The target is the tRNA lysidine(34) synthetase TilS from Clostridium, or possibly one domain of it: IEALINKDKLDKYSFDYNNCKVHFEVIKDKNNIEFSNNVLIKYFDYDNIKEGLVIRKRKNGDKITPLGMKGNKKLKDIFIDLKVPVELRDQIPILCFDDEIAWIVGYKVSDKFKITNETEKIIKITFTRKE

The starting binder is a 124-residue nanobody: QVQLVESGGGLVQAGDSLRLACAASGINIGYFVMGWFRQAPGKEREYIARIEADGITKYYADSVKGRYTISRDNAKNTAYLQMNSLKPEDTANYYCAAGPPILATSSSSSYYYWGQGTQVTVSS

Modelled complex:
């Protein structure tokens, strides 16, 4: 199941993806934000998004540039390294900005959308299981 | 090879407390939900509790809510279950399990790594 959300509609928006509720908040004051270490909550550079957001399951050939790295890694190799069983991999939400993977939900975030000194607006994304 | 090893079980009297530990090797539990289940003789495996990888988000079955506390120490790669006010009906083999962040639920089928169990026996 795939959901497309335009960039302009993201602030304070919520929707359902499978058995999860996904909530978005755009934050303008990055200097006062206290980042959570909660695996269900991640923060990205809102200014670097051009079109919008898609949440989907993994696809063949998917790759991500993990935070702090320069090179791409295949999702398959990430799941092998983290000992994610094959049976669960299709159920893991893959969050994309502009056809680029930004977040393997629960696992890894992309370096391409990280917050920098040039970032003015931040998008906070929260996953909550509905059960 | 992934291994989850439970410890801390034993024979206690009603009203007593026990603390179970689940030591993991072969995985980094910082990337997993940790859960506890129990199984009494002749019964199906029963969900008890789970804790998300953040160490903060916790869920409990109604049967143990208020009496049990789940916790984790990612630096020691270990999860814990503190069991207070134990009752004879808490007698069971207790199993530790590891599952995916977000997707692990109260269903045992959402967990792929399991320990061998530790017996808890509560006498009246």
């Amino acid at each position: 199941i795939e959901a497309l959300i335009n960039k302009d509609k993201l602030d304070k928006y919520s929707f359902d993806y499978n058995n999860c509720k996904v909530h978005f908040e755009v934050i303008k004051d990055k200097n006062n934000i206290e980042f959570s270490n909660n695996v269900l909550i991640k923060y990205f550079d809102y200014d670097n998004i051009k079109e919008g957001l898609v949440i989907r399951k993994r696809k063949n050939g998917d790759k991500i540039t993990p935070l702090g790295m320069k090179g791409n890694k295949k999702l398959k190799d990430i799941f092998i390294d983290l000992k994610v069983p094959v049976e669960l991999r299709d159920q893991i939400p893959i969050l994309c900005f502009d056809d680029e993977i930004a977040w393997i939900v629960g696992y890894k975030v992309s370096d391409k959308f990280k917050i920098t000194n040039e970032t003015e607006k931040i998008i906070k994304i929260t996953f909550t299981r509905k059960e | 090879q992934v291994q989850l090893v439970e410890s801390g079980g034993g024979l206690v009297q009603a009203g007593d407390s026990l603390r179970l530990a689940c030591a993991a090797s072969g995985i980094n539990i910082g990337y997993f939900v940790m859960g506890w289940f129990r199984q009494a003789p002749g019964k199906e495996r029963e969900y008890i509790a789970r804790i998300e990888a953040d160490g903060i988000t916790k869920y409990y079955a109604d049967s143990v809510k208020g009496r049990y506390t789940i916790s984790r120490d990612n630096a020691k790669n270990t999860a814990y279950l503190q069991m207070n006010s134990l009752k004879p009906e808490d007698t069971a083999n207790y199993y530790c399990a590891a599952g995916p962040p977000i997707l692990a639920t109260s269903s045992s089928s959402s967990y792929y790594y399991w320990g061998q169990g530790t017996q808890v026996t509560v006498s009246s």

On the target, the site spans helix residues L82, E87, L88 and Q91, strand residues Y107 and R129, and loop residues including N38, L40, K83, P85 and V105. The nanobody meets it mainly through CDR3, with help from CDR1 and CDR2. Numbering runs sequentially along each chain, with no antibody scheme, and every swap is in the binder. All structures and effects on binding here are computational predictions, not measurements.

## Round 1: Two tyrosines

How do Y31->H and Y113->T change predicted affinity? They probably lower it, and the starting design remains the running best. In CDR1, Y31 rests on target L82 and Y107. In CDR3, Y113 covers target P85 and hydrogen-bonds to the backbone of K83. Smaller side chains may fall short of these partners, but the variant has no reliable pose to check.

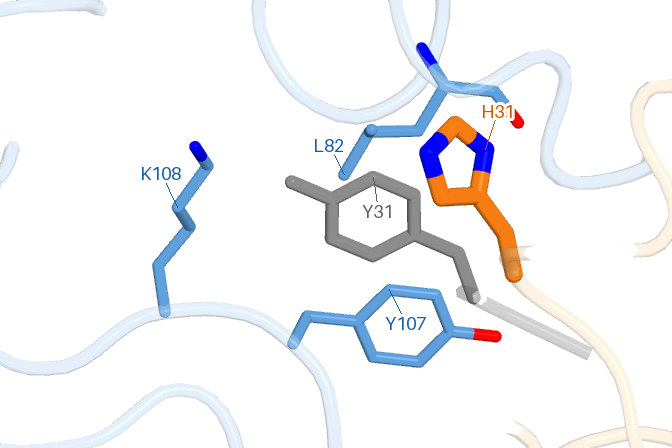
Y31->H beside target L82, Y107 and K108, with the old side chain gray, the new one orange and target residues blue. Each close-up shows one of several predicted models, with close polar atoms joined by dashes; the discussion ignores those that don't recur across predictions.

## Round 2: CDR2 and CDR3

Is complex formation favoured by D54->L, A104->W and Y112->M? It is predicted to be disfavoured. Leucine cannot make the hydrogen bond from CDR2's D54 to target N38. Methionine replaces a ring lying across target P85, E87 and L88, and tryptophan adds bulk where alanine grazes target R129. With the new pose uncertain, any of them could be responsible.

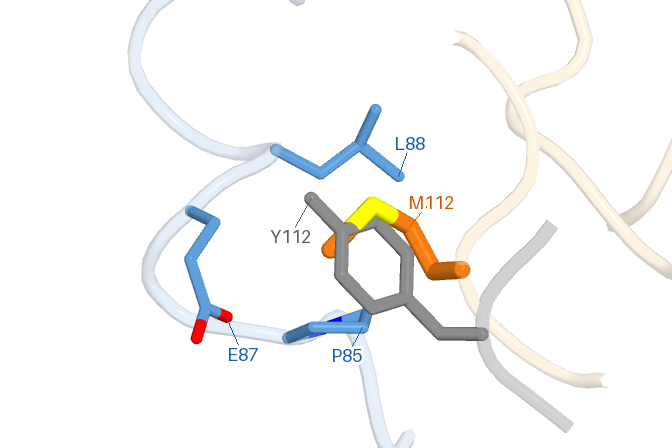
Y112->M near target P85, E87 and L88.

## Round 3: Glutamine at 31

What would you expect Y31->Q to do to binding strength? Probably weaken it, by the prediction. The ring that meets target L82 and Y107 becomes a flexible amide, and no convincing pose emerges. Since this swap comes alone, it suggests that the starting design, at least, leans on that ring.

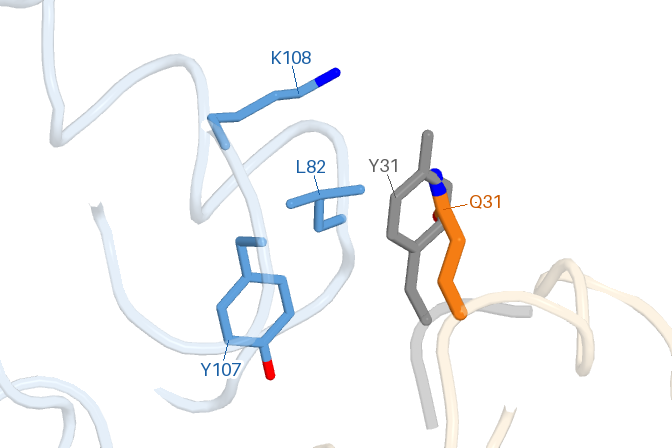
Y31->Q near target L82, Y107 and K108.

## Round 4: Neighbours in CDR1

What verdict do Y31->E and F32->L get? Unfavourable: predicted binding goes down. Glutamate puts a charge where tyrosine meets target L82 and Y107, while leucine replaces a ring that only brushes target L82 and K83. The variant cannot be placed reliably, and the two effects cannot be separated.

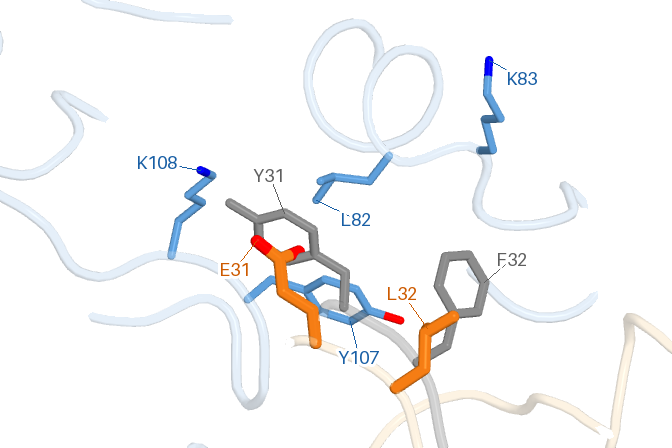
Y31->E and F32->L near target L82, K83, Y107 and K108.

## Round 5: Three hydrophobic swaps

Would you keep Y31->W, I102->L and Y112->I, or drop them? Drop them; modelled binding suffers. Both tyrosines lie against the target, and I102 nestles among target L40, V105, F127 and R129, with a backbone hydrogen bond to R129. All three replacements are hydrophobic, so shape may be the problem, though no dependable pose confirms it.

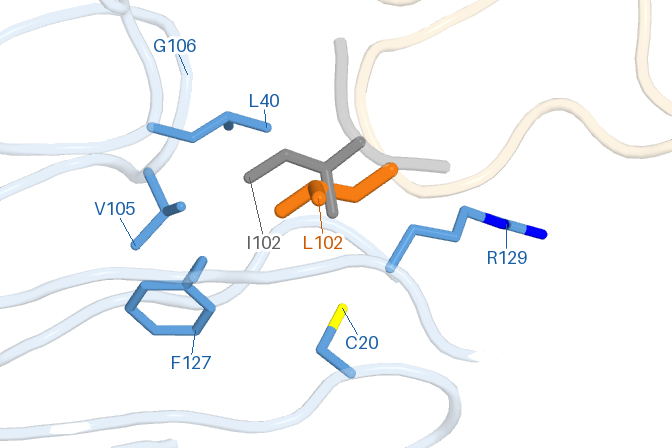
I102->L among target C20, L40, V105, F127 and R129.

## Round 6: Positions 101 and 113

How do P101->L and Y113->R change predicted affinity? They probably lower it. P101 sits against target G106 and Y107, and proline may also stiffen CDR3. Arginine replaces the ring on target P85 and brings positive charge near target K83. Either could hurt, but the new contacts are unresolved.

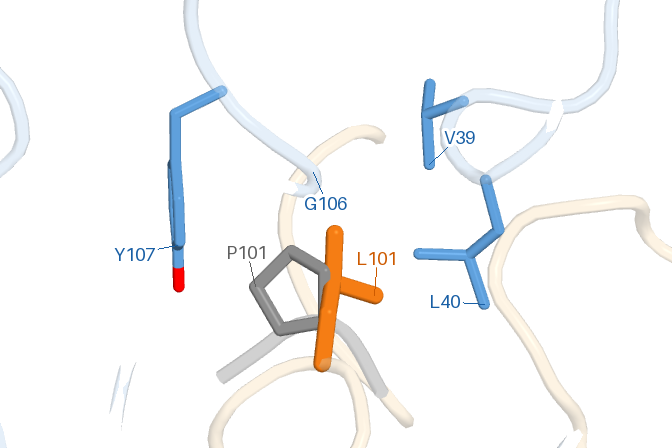
P101->L near target V39, L40, G106 and Y107.

## Round 7: Along CDR3

Do L103->D, A104->W and Y113->I favour the complex? They are computed to disfavour it. L103, which touches target Q91, becomes charged, position 104 grows much larger beside target R129, and isoleucine cannot supply Y113's hydrogen bond to target K83. Without a trustworthy pose, the cause stays open.

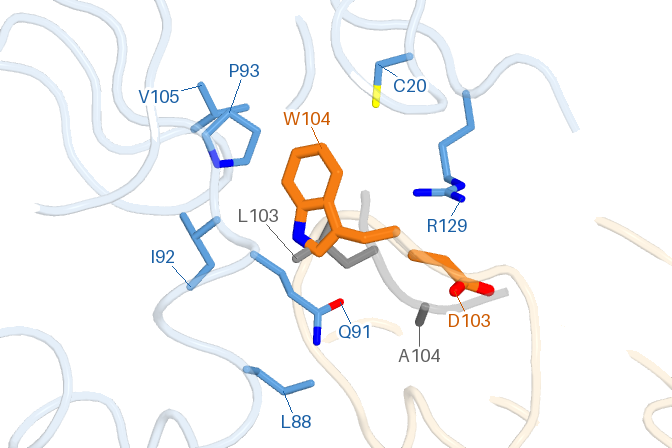
A104->W and L103->D near target L88, Q91, I92 and R129, with the variant laid onto the earlier design's pose.

## Round 8: Two prolines and an aspartate

What should D54->N, P100->R and P101->I do to binding strength? The prediction is that they weaken it greatly. Asparagine is a mild change beside target N38, but the prolines rest on target L88, G106 and Y107. Replacing both could loosen CDR3 while putting a charge on hydrophobic surface. That is only inference, as the pose is unsettled.

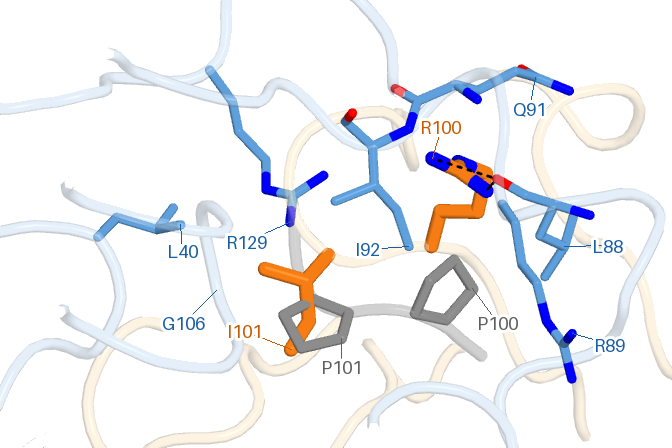
P100->R and P101->I near target L40, L88, I92 and G106.

## Round 9: Valine at 104

What is the verdict on A104->V? Very favourable: predicted binding rises sharply, making this the running best. Where alanine merely grazes target R129, V104 forms a backbone hydrogen bond to it. Binder P101 also bonds to R129 through the backbone and reaches target V39, while I102 gives up its own bond to R129. Binder Y31 gains a hydrogen bond to target K108. Valine favours an extended backbone, which may align the loop with the target strand.

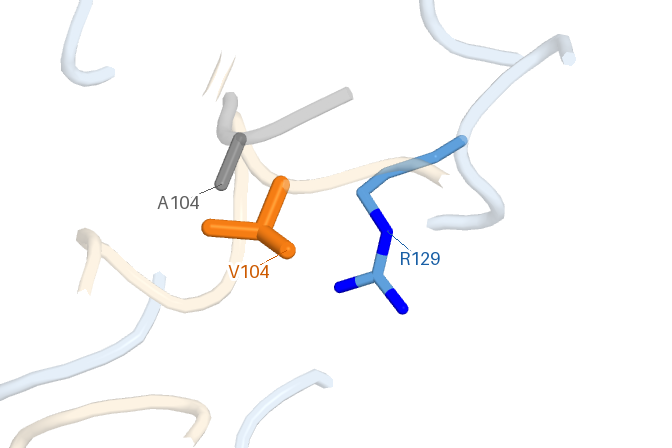
A104->V beside target R129.

## Round 10: Phenylalanine at 103

Keep L103->F or drop it? Drop it; predicted binding suffers. The ring touches the same target residues as leucine now does: L88, Q91 and I92. Meanwhile binder I102 loses target I92, and binder Y112 loses target L88. In this version of the loop, the extra bulk may displace its neighbours.

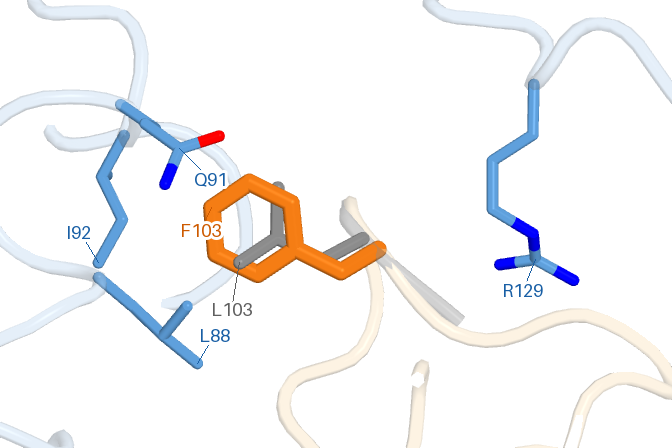
L103->F near target L88, Q91, I92 and R129.

## Round 11: Asparagine at 99

How does G99->N change predicted affinity? It probably raises it, and the swap joins the running best. Glycine has no steady contact, and asparagine only skims target L88, though binder Y31 gains a backbone hydrogen bond to target Y107. The local contact explains little; replacing a flexible glycine may steady CDR3.

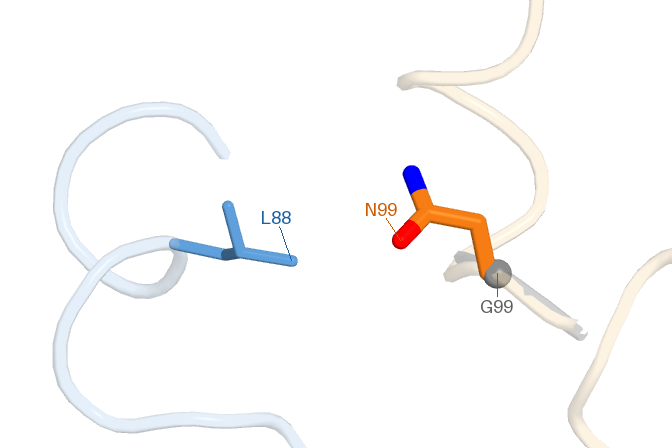
G99->N beside target L88.

## Round 12: Positions 100, 102 and 103

Is the complex favoured by P100->F, I102->V and L103->F? It is, in the prediction, and all three carry forward. Proline touches target L88, I92 and Y107, whereas F100 leaves L88 and adds V84 and G106. V102 retreats from a broad hydrophobic patch to target P93 and V105, while position 103 keeps its partners. Binder T105 reaches target E131, and Y31 loses its new backbone bond. Smaller valine may make room for the rings, but no single swap can claim the gain.

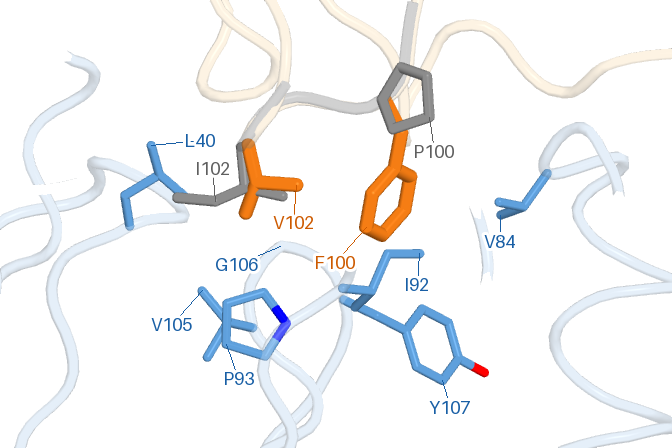
I102->V and P100->F among target V84, I92, P93, V105, G106 and Y107.

## Round 13: Histidine at 100

What would you expect of F100->H? Probably weaker binding, according to the prediction. Histidine keeps target I92 and Y107 and adds a hydrogen bond to the backbone of target V105, but loses V84 and G106. Binder V2 and I27 also slide from target K83 to P85. The new bond apparently cannot make up for a smaller, more polar ring.

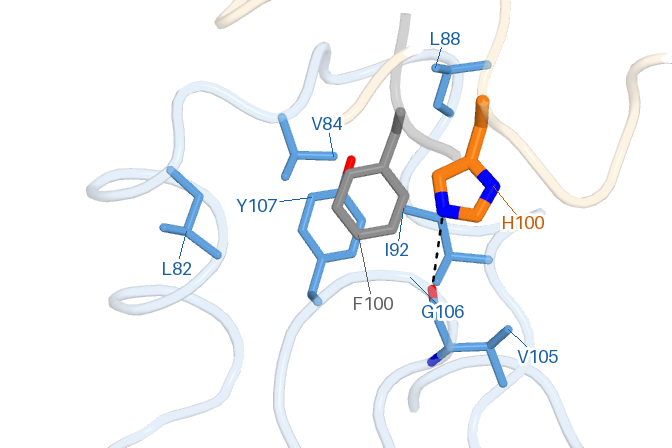
F100->H near target V84, I92, V105, G106 and Y107.

## Round 14: Two hydroxyls

What verdict would you give F32->Y and F100->Y? Favourable: modelled binding goes up, and both enter the running best. F32 makes only glancing contact, but Y32 hydrogen-bonds to the target backbone at L82, K83 and V84. Y100 keeps phenylalanine's hold on target V84, I92 and G106 and adds hydrogen bonds to the backbone of V105 and Y107. Tyrosine seems to offer packing and polar anchoring together, although neither swap is tested alone.

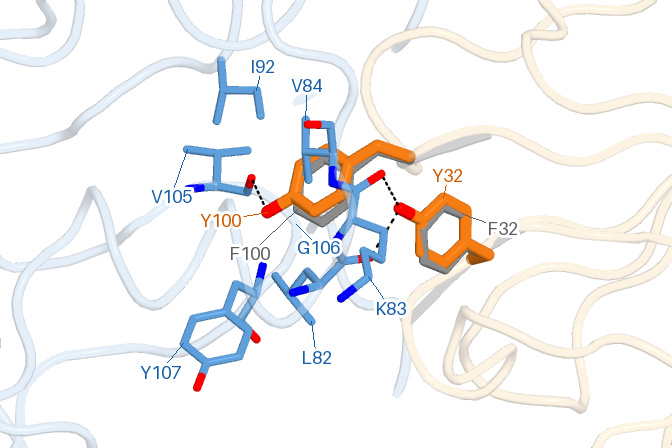
F100->Y and F32->Y near target L82, K83, V84, I92, V105 and Y107.

## Round 15: Aspartate at 31

Would you keep Y31->D or drop it? Either way, predicted binding hardly shifts, and the running best retains tyrosine. Aspartate still touches target L82 but loses Y107, which binder Y100 now packs against. Compared with round 3, the ring seems dispensable, perhaps because the interface has other anchors by now.

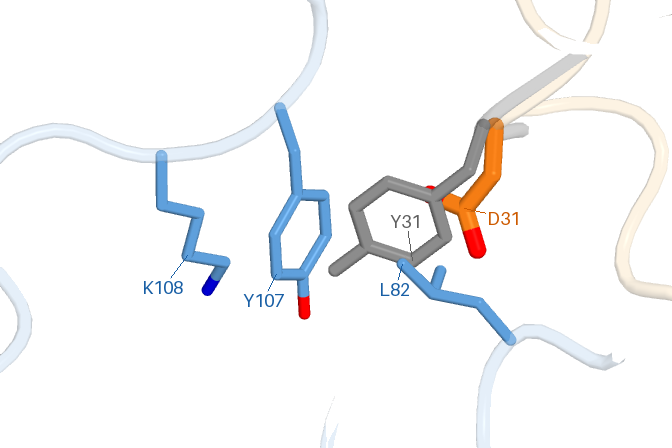
Y31->D near target L82, Y107 and K108.

## Round 16: Three CDR3 tyrosines

How do Y100->R, Y112->I and Y113->W change predicted affinity? They probably lower it steeply, so all are discarded. R100 holds none of tyrosine's contacts. I112 just grazes target L88, giving up P85 and a hydrogen bond to E87. W113 covers target P85 and L88 but lacks the bond to K83's backbone. The whole pose shifts, plausibly because several anchors go at once.

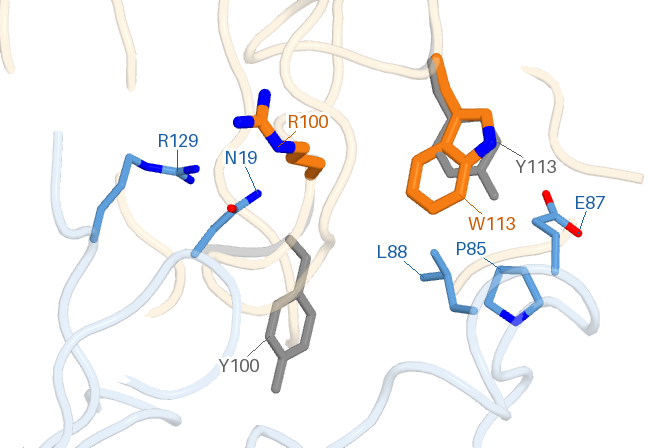
Y100->R and Y113->W near target P85, E87, L88 and R129, with the old binder laid onto the new pose.

## Round 17: Glutamine at 103

Does F103->Q favour complex formation? It is predicted to disfavour it strongly, and the running best stands. Phenylalanine lies against target L88, Q91 and I92, while glutamine only brushes target N18, N19, Q91 and R129. Binder Y32 also loses its bond to the backbone of target V84. This patch appears to need a hydrophobic partner.

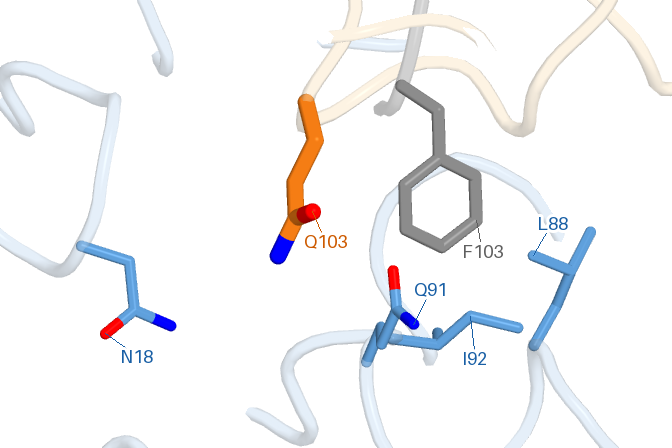
F103->Q near target N18, L88, Q91 and I92.

## What the target wants

The best design comes from round 14 and carries F32->Y, G99->N, P100->Y, I102->V, L103->F and A104->V: QVQLVESGGGLVQAGDSLRLACAASGINIGYYVMGWFRQAPGKEREYIARIEADGITKYYADSVKGRYTISRDNAKNTAYLQMNSLKPEDTANYYCAANYPVFVTSSSSSYYYWGQGTQVTVSS

Its interface is modelled with confidence, and it is predicted to bind far better than the start.

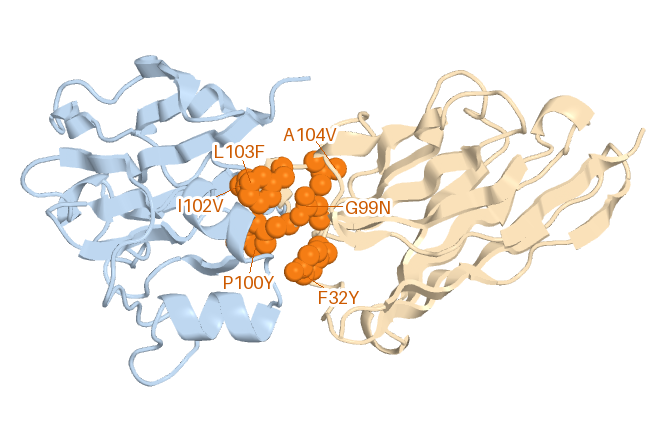
The whole final complex, with the target pale blue, the binder pale orange and side chains that differ from the start as orange spheres.

The predictions favour a hydrophobic CDR3 core held by hydrogen bonds to the target's backbone. Binder position 100 suits a six-membered aromatic ring against target V84 and I92, with tyrosine also bonding to V105 and Y107. Position 103 needs a hydrophobic side chain on target L88 and I92, with phenylalanine succeeding only alongside the swaps at 100 and 102. Valine at 104, the largest gain from a lone swap, joins P101 in backbone bonding to target R129, and asparagine beats glycine at 99.

Around that core, the favoured design has tyrosines at 32, 112 and 113 gripping the target from L82 to L88, while position 31 looks tolerant once the rest is in place. Binder E52 and R50 form salt bridges with target R129 and E131, respectively, though neither is varied here.

The predictions argue against histidine at 100 and glutamine at 103. More tentatively, since these swaps only come in groups, avoid arginine at 100, tryptophan at 104, and replacing P101, Y112 or Y113.